Student: The target is the plasmid stabilization system protein ParE from Eubacteriales.
Target sequence, numbered sequentially: MKYKIQHTLEAEEDLFQLAYYMIKEFQNSGAAEYFLNCYYQKAESLETFPFGYRGVSFEYRGYEIRLKPYDTYNIFFVVDTETQTVTILRVLKDRQDWAAILFEDDEYHFK
Starting nanobody, the binder, also numbered sequentially: EVQLVESGGGLVQPGGSLRLSCAASDYTLSDNSLGWYRQAPGKGREFVAAINRLGSTIYADSVKGRFTISRDNSKNTVYLQMNSLRAEDTAVYYCAAARNLPFRWDYWGQGTQVTVSS

Tutor: Everything said here about structure and binding comes from computational prediction; none of it has been measured.

Student: Start with P102K. Binder Pro102, in CDR3, rests against target Leu15 and Phe16, and its backbone hydrogen-bonds to target Tyr40. With P102K, is predicted binding to the target tightened or loosened?

Tutor: Loosened, and by a wide margin, according to the prediction. With Lys102 the model no longer settles on a reliable placement for this residue, so there are no new contacts to interpret. A likely reason is that lysine brings a positive charge to a spot where proline sat against two hydrophobic side chains. The starting design remains the running best.

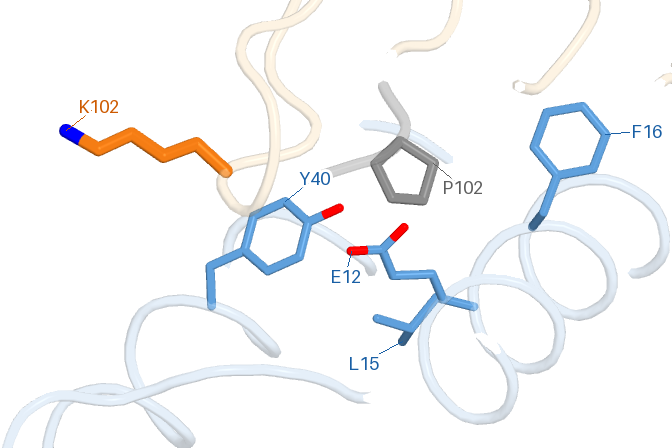
P102K laid onto the starting design's pose, with the old side chain in gray, the new one in orange and target residues Glu12, Leu15, Phe16 and Tyr40 in blue. These views use one predicted model apiece and draw its polar contacts as dashes; only those that persist from model to model count as bonds in the text.

Student: Next is R104Y, also in CDR3. Binder Arg104 lies against target Tyr40. If I were deciding whether to order this variant, would it be predicted to bind better or worse than the running best?

Tutor: Neither; predicted binding is about the same. Tyr104 keeps the contact with target Tyr40 and adds one with target Asn37, while binder Leu101 gains target Tyr39. Elsewhere, the salt bridge between binder Asp61 and target Lys24 disappears. The gains and the loss may offset each other. The starting design stays in place.

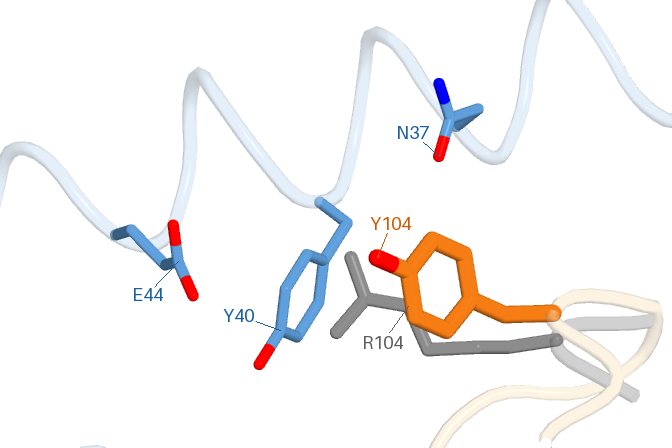
R104Y, shown with target residues Asn37, Tyr40 and Glu44.

Student: Binder Asn100 is in CDR3 too, and it only grazes target Glu12. A basic question: what does N100R do to predicted affinity for the target?

Tutor: It leaves it about where it was. Arg100 turns to target Tyr40, forming a hydrogen bond and lying against the ring. That looks like a clear local gain, but the Asp61 to Lys24 salt bridge is again missing, which may cancel it. A new contact on its own doesn't guarantee a better design. The mutation is not carried forward.

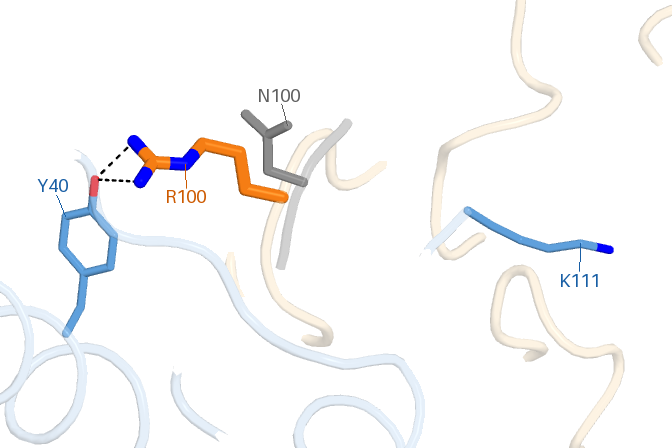
N100R, shown with target residues Tyr40 and Lys111.

Student: Now CDR2. Binder Asn52 hydrogen-bonds to target Glu13 and touches target Phe16. Does N52L make the predicted association less stable?

Tutor: Yes, the association is predicted to become less stable. Leu52 still touches Glu13 and Phe16, but its side chain cannot hydrogen-bond, so the polar link to Glu13 is gone. That is the likely cost: a greasy side chain leaves a charged target residue without its partner. Other contacts shift as well. Binder Phe47 loses target Ile23 and binder Ser56 loses Phe16, while binder Leu54 picks up target His109. Asn52 stays for now.

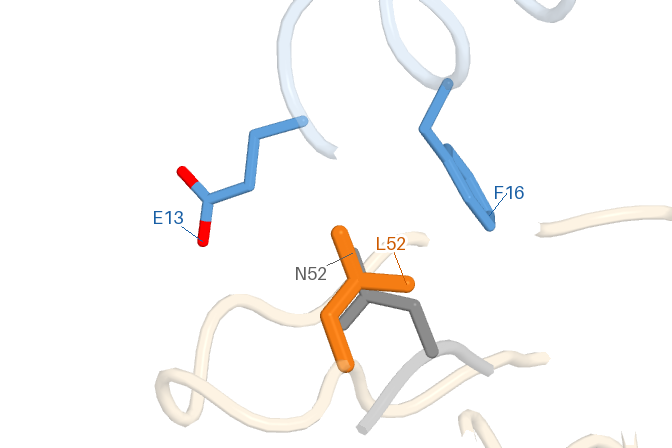
N52L, shown with target residues Glu13 and Phe16.

Student: Next door, binder Arg53 forms a salt bridge with target Glu12 and lies against target Lys111. Will R53M let the binder engage the target more strongly?

Tutor: No, about as strongly, by the prediction. Met53 gives up the salt bridge and rests on target Leu9 instead. Around it, binder Tyr37 now lies against target Glu33, Leu54 against Glu13, and Pro102 against Glu12. The likely reading is that hydrophobic contact makes up for the lost charge pairing, so this salt bridge appears replaceable. The running best is still the starting design.

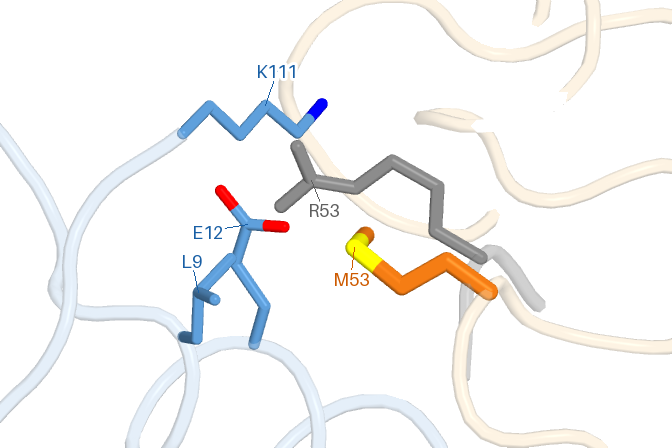
R53M, shown with target residues Leu9, Glu12 and Lys111.

Student: Back to binder Arg104, which lies against target Tyr40. This time the mutation is R104L. Would that variant be predicted to bind weaker than the running best, or stronger?

Tutor: Stronger, most likely. Leu104 leaves Tyr40 and nestles against target Leu36 and Asn37. Tyrosine at this position also reached Asn37 without any gain, so the contact with Leu36 is the more telling difference: leucine probably suits this patch because it puts one hydrophobic side chain against another. There are also new contacts from binder Asp31 to target Lys111, Leu54 to Glu13, and Leu101 to Tyr39, which may contribute. R104L is carried forward, and every later design includes it.

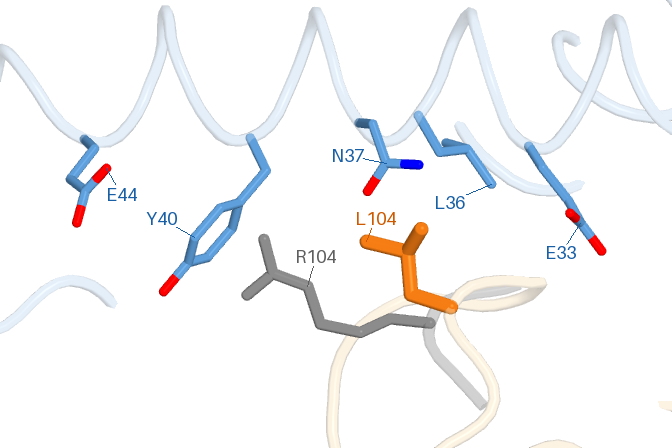
R104L, shown with target residues Glu33, Leu36, Asn37, Tyr40 and Glu44.

Student: With Leu104 in place, return to binder Asn52, which still hydrogen-bonds to target Glu13 and touches target Phe16. With N52S, is predicted binding tightened or loosened?

Tutor: Tightened, by the look of the prediction. Ser52 keeps both the hydrogen bond to Glu13 and the contact with Phe16. Compare leucine here, which kept the touch but lost the bond, and fell behind. Why serine should beat asparagine is less clear, since their own contacts match; its smaller size may simply fit better. Nearby, the backbone of binder Phe47 gains a hydrogen bond to target Ser29, while Asp31 loses Lys111 and binder Phe103 loses Leu36. N52S joins R104L in the running best.

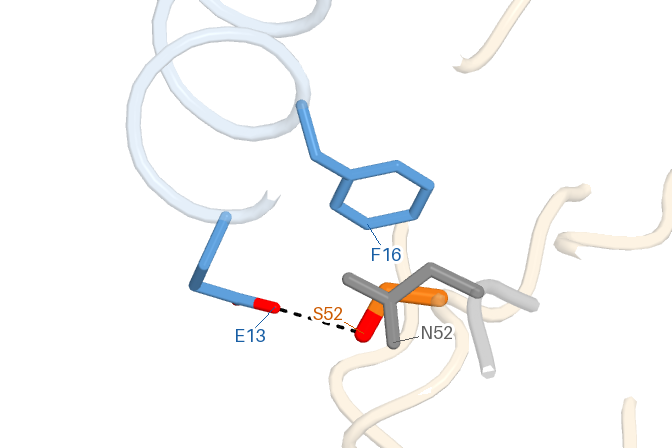
N52S, shown with target residues Glu13 and Phe16.

Student: Binder Ser56, also in CDR2, hydrogen-bonds to target Glu13 and lies against target Phe16. If I were choosing whether to order S56G, would it be predicted to do better or worse than the running best?

Tutor: Worse; predicted binding drops. Gly56 has no side chain to offer, so it loses the hydrogen bond and only grazes Glu13 and Phe16. That loss is the likely reason. The Phe47 backbone bond to Ser29 goes too. Ser56 is kept.

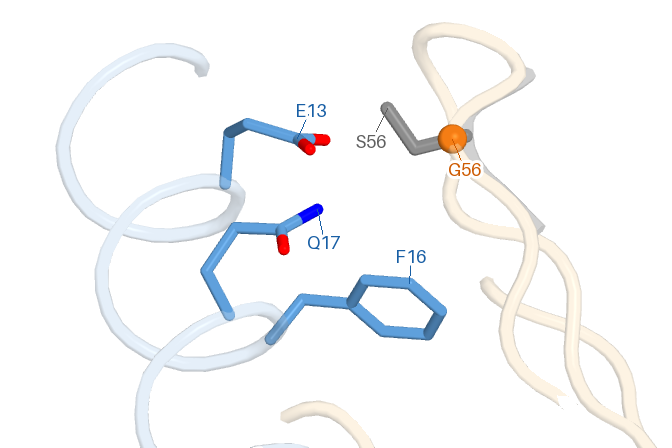
S56G, shown with target residues Glu13, Phe16 and Gln17.

Student: Then try S56T at the same place, where serine bonds to target Glu13 and touches target Phe16. What does it do to predicted affinity?

Tutor: It leaves it roughly alone. Thr56 makes the same hydrogen bond to Glu13 and the same contact with Phe16. Threonine keeps serine's hydroxyl group and adds only a methyl, which probably explains why so little changes. With no gain, the running best keeps serine.

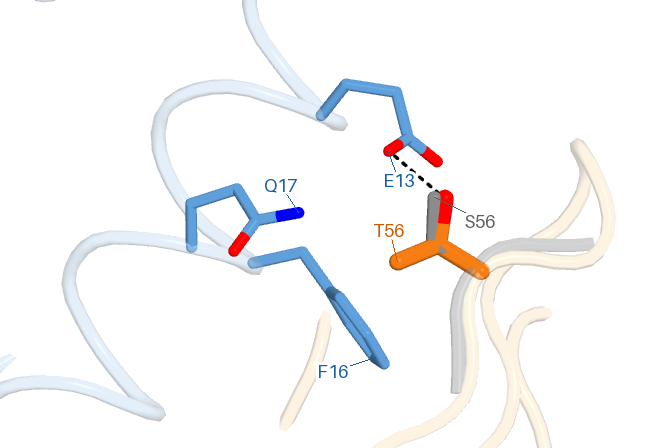
S56T, shown with target residues Glu13, Phe16 and Gln17.

Student: Glutamine is polar as well, but longer. Starting again from Ser56, with its bond to target Glu13 and its contact with target Phe16, does S56Q make the predicted association less stable?

Tutor: Yes, less stable. Gln56 still rests on Phe16, but the hydrogen bond to Glu13 is lost. Being polar is evidently not enough; the longer side chain probably doesn't fit the space that serine and threonine use. The surroundings shift too: Phe47 loses its backbone bond to Ser29, and Phe103 trades target Ala32 for Leu36. The running best is unchanged.

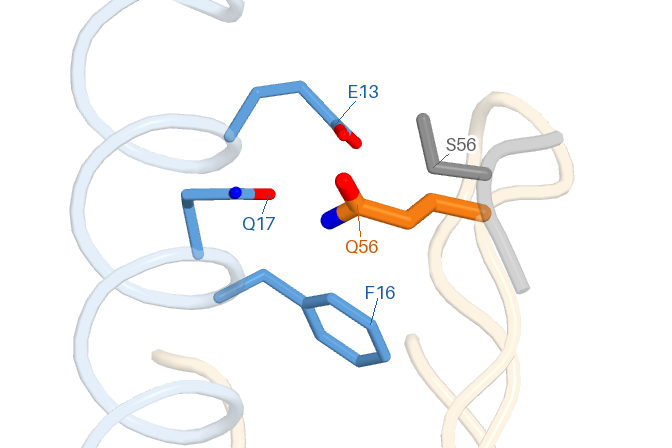
S56Q, shown with target residues Glu13, Phe16 and Gln17.

Student: Binder Leu54, in CDR2, lies against target Leu9 and Glu13. Will L54K let the binder engage the target more strongly?

Tutor: No, about as strongly, the prediction suggests. Lys54 touches the same two residues. Its long carbon chain can rest on Leu9, and its positive charge is compatible with Glu13, so the swap is plausibly well tolerated. The Phe47 backbone bond to Ser29 vanishes here without a clear penalty, so its loss alone is a poor explanation for the weaker designs. Leu54 stays.

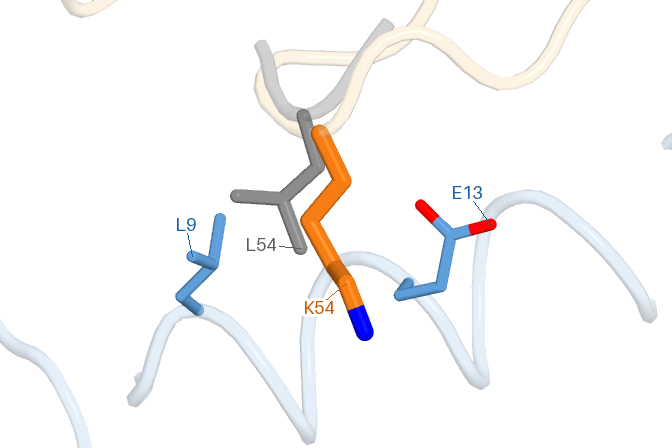
L54K, shown with target residues Leu9 and Glu13.

Student: Binder Trp105, in CDR3, just brushes target Glu33. Would a W105M variant be predicted to bind weaker than the running best, or stronger?

Tutor: Weaker, most likely. Met105 has no lasting contact with the target, but tryptophan had little to lose, so direct contacts don't explain the drop. One possibility is that the large aromatic ring helps hold CDR3 in shape. Phe103 does shift, exchanging Ala32 for Leu36, and the Phe47 backbone bond is lost. Trp105 remains.

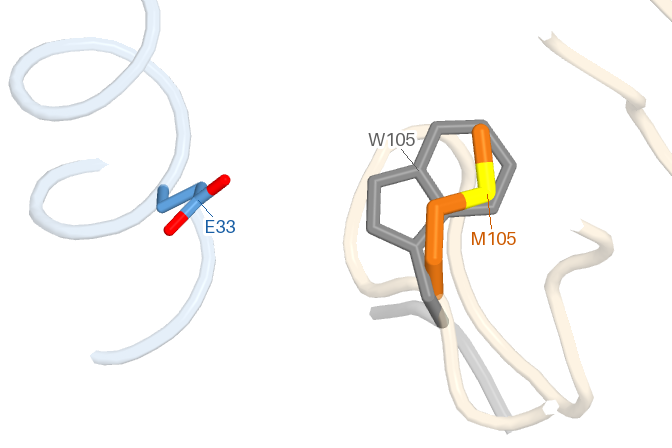
W105M, shown with target residue Glu33.

Student: In CDR1, binder Asp31 comes only faintly near target Lys111. With D31E, is predicted binding tightened or loosened?

Tutor: Seemingly neither. Glu31 also barely reaches Lys111. The negative charge is the same and the side chain only slightly longer, so a similar result is unsurprising. Asp31 is retained.

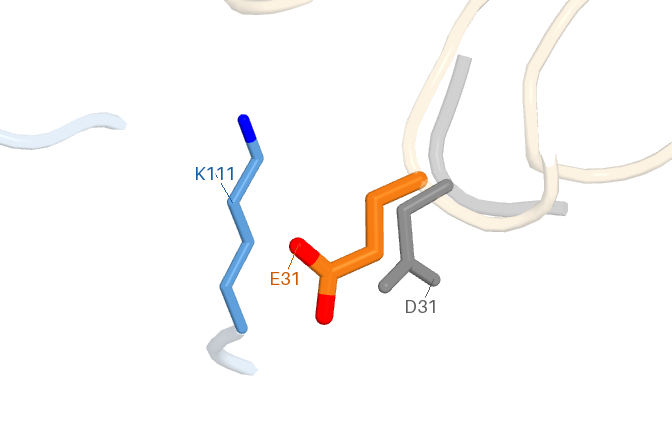
D31E, shown with target residue Lys111.

Student: Binder Ala50, in CDR2, sits against target Phe16. Isoleucine would offer more hydrophobic surface. If I were deciding whether to order A50I, would it be predicted better or worse than the running best?

Tutor: Worse; predicted binding drops. Ile50 still touches Phe16, but neighbors lose ground: Phe47 loses Ile23 and its backbone bond to Ser29, and Pro102 loses Leu15. Phe103 gains Leu36, without rescuing the design. The likely reason is crowding, with the bulkier side chain pushing its surroundings out of place. Ala50 stays.

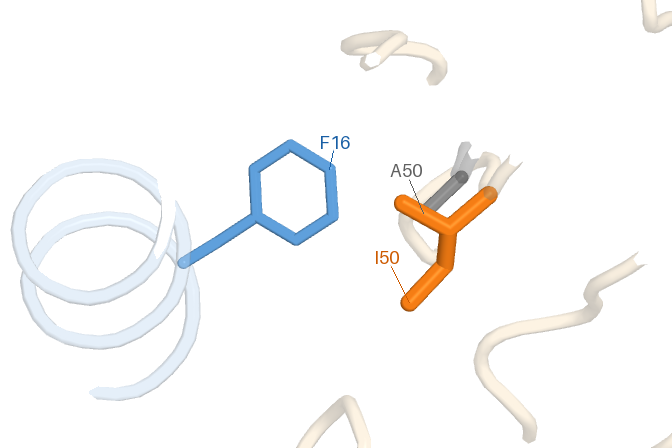
A50I, shown with target residue Phe16.

Student: Once more to binder Ser56, bonded to target Glu13 and resting on target Phe16. An aromatic ring might stack on that phenylalanine. What does S56F do to predicted affinity?

Tutor: It reduces it, and by a lot. Phe56 does lie against Phe16 and also reaches target Gln17, yet the hydrogen bond to Glu13 is gone. A large side chain that cannot make that bond probably suits this spot poorly on both counts. Across this position, the two residues that keep the bond hold level, and the three that lose it fall behind. Ser56 is kept.

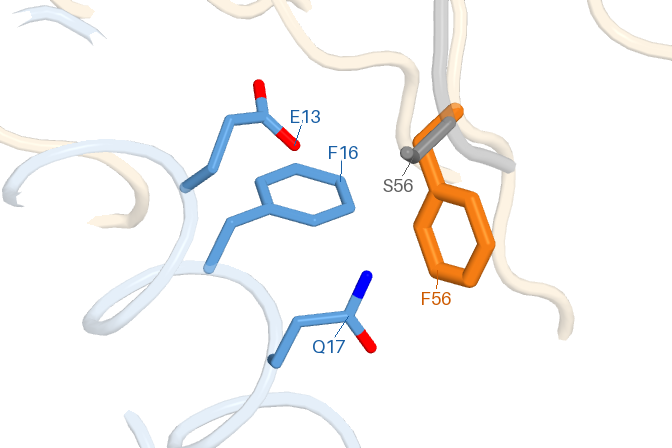
S56F, shown with target residues Glu13, Phe16 and Gln17.

Student: Binder Tyr59, at the end of CDR2, barely meets target Tyr20. Does Y59I make the predicted association less stable?

Tutor: No, stability is predicted to be about the same. Ile59 makes no steady contact with the target, and tyrosine contributed little to begin with, which likely accounts for the result. The Phe47 backbone bond is lost again, and binder Lys64 no longer sits close to the like-charged target Lys24. The running best does not change.

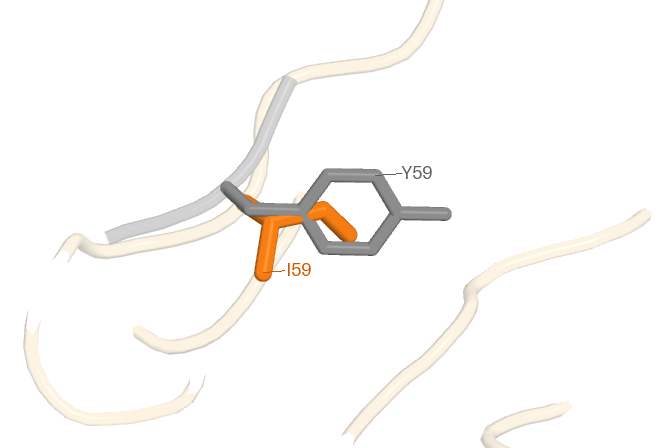
Y59I, with no target residue close enough to be drawn.

Student: Lysine failed to settle at position 102, but isoleucine is hydrophobic. In the running best, binder Pro102 lies against target Leu15 and Phe16. Will P102I let the binder engage the target more strongly?

Tutor: No, less strongly, according to the prediction. Ile102 keeps Leu15 and Phe16 and even adds Glu12, so the trouble is not at its own contacts. Binder Leu101 loses target His7 and Tyr39, and the Phe47 backbone bond goes as well. Isoleucine lacks proline's rigid ring, which may let this part of CDR3 shift. Pro102 stays.

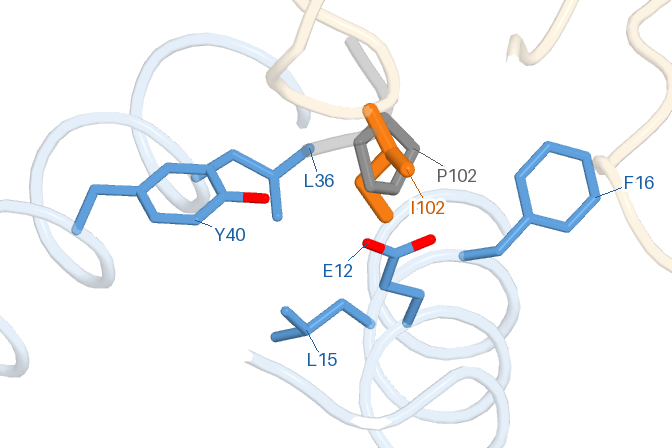
P102I, shown with target residues Glu12, Leu15, Phe16, Leu36 and Tyr40.

Student: So which design stands at the end?

Tutor: The one carrying R104L and N52S together. It is predicted to bind far better than the starting nanobody, though its modelled interface is only moderately confident, and whether it really binds is unknown.
Final design: EVQLVESGGGLVQPGGSLRLSCAASDYTLSDNSLGWYRQAPGKGREFVAAISRLGSTIYADSVKGRFTISRDNSKNTVYLQMNSLRAEDTAVYYCAAARNLPFLWDYWGQGTQVTVSS

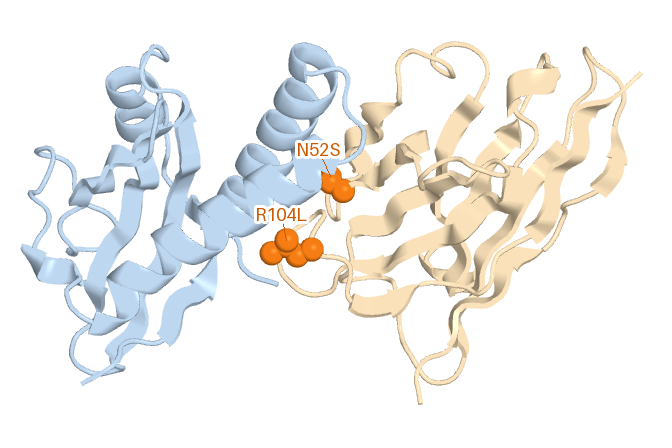
The whole final complex, with the target in pale blue, the binder in pale orange and the side chains that differ from the start as orange spheres.

Student: What does this target want from a binder?

Tutor: The predictions favor a compact surface around target Phe16, with small polar side chains facing target Glu13. At binder positions 52 and 56, serine does this well. Threonine is an equal choice at 56, while asparagine at 52 is workable but weaker. Avoid leucine at 52, and glycine, glutamine or phenylalanine at 56: each loses the bond to Glu13.

Keep position 50 small, since isoleucine there does worse despite touching Phe16. Keep proline at 102, where neither a charged nor a hydrophobic replacement holds up. At 104, leucine is favored, probably for its contact with target Leu36; arginine and tyrosine trail it. Keep tryptophan at 105 too, though the contacts don't show why.

Other positions are more forgiving. Arg53 can become methionine, Leu54 lysine, Asp31 glutamate, Tyr59 isoleucine and Asn100 arginine with little predicted change, though the methionine and arginine swaps were judged before the two improvements were in place.

Binder Phe103 reaches into a largely hydrophobic pocket lined by target Phe16, Ala19, Ile23 and Ala32, with Glu33 beside it. Phe47, Ile58 and Leu101 add further hydrophobic contact, and Asp61 pairs with target Lys24. None of these was varied, so their importance is inferred from contacts alone. The broader lesson is that more contact is not automatically better: a side chain has to fit its space, keep its polar partner satisfied and leave its neighbors where they are.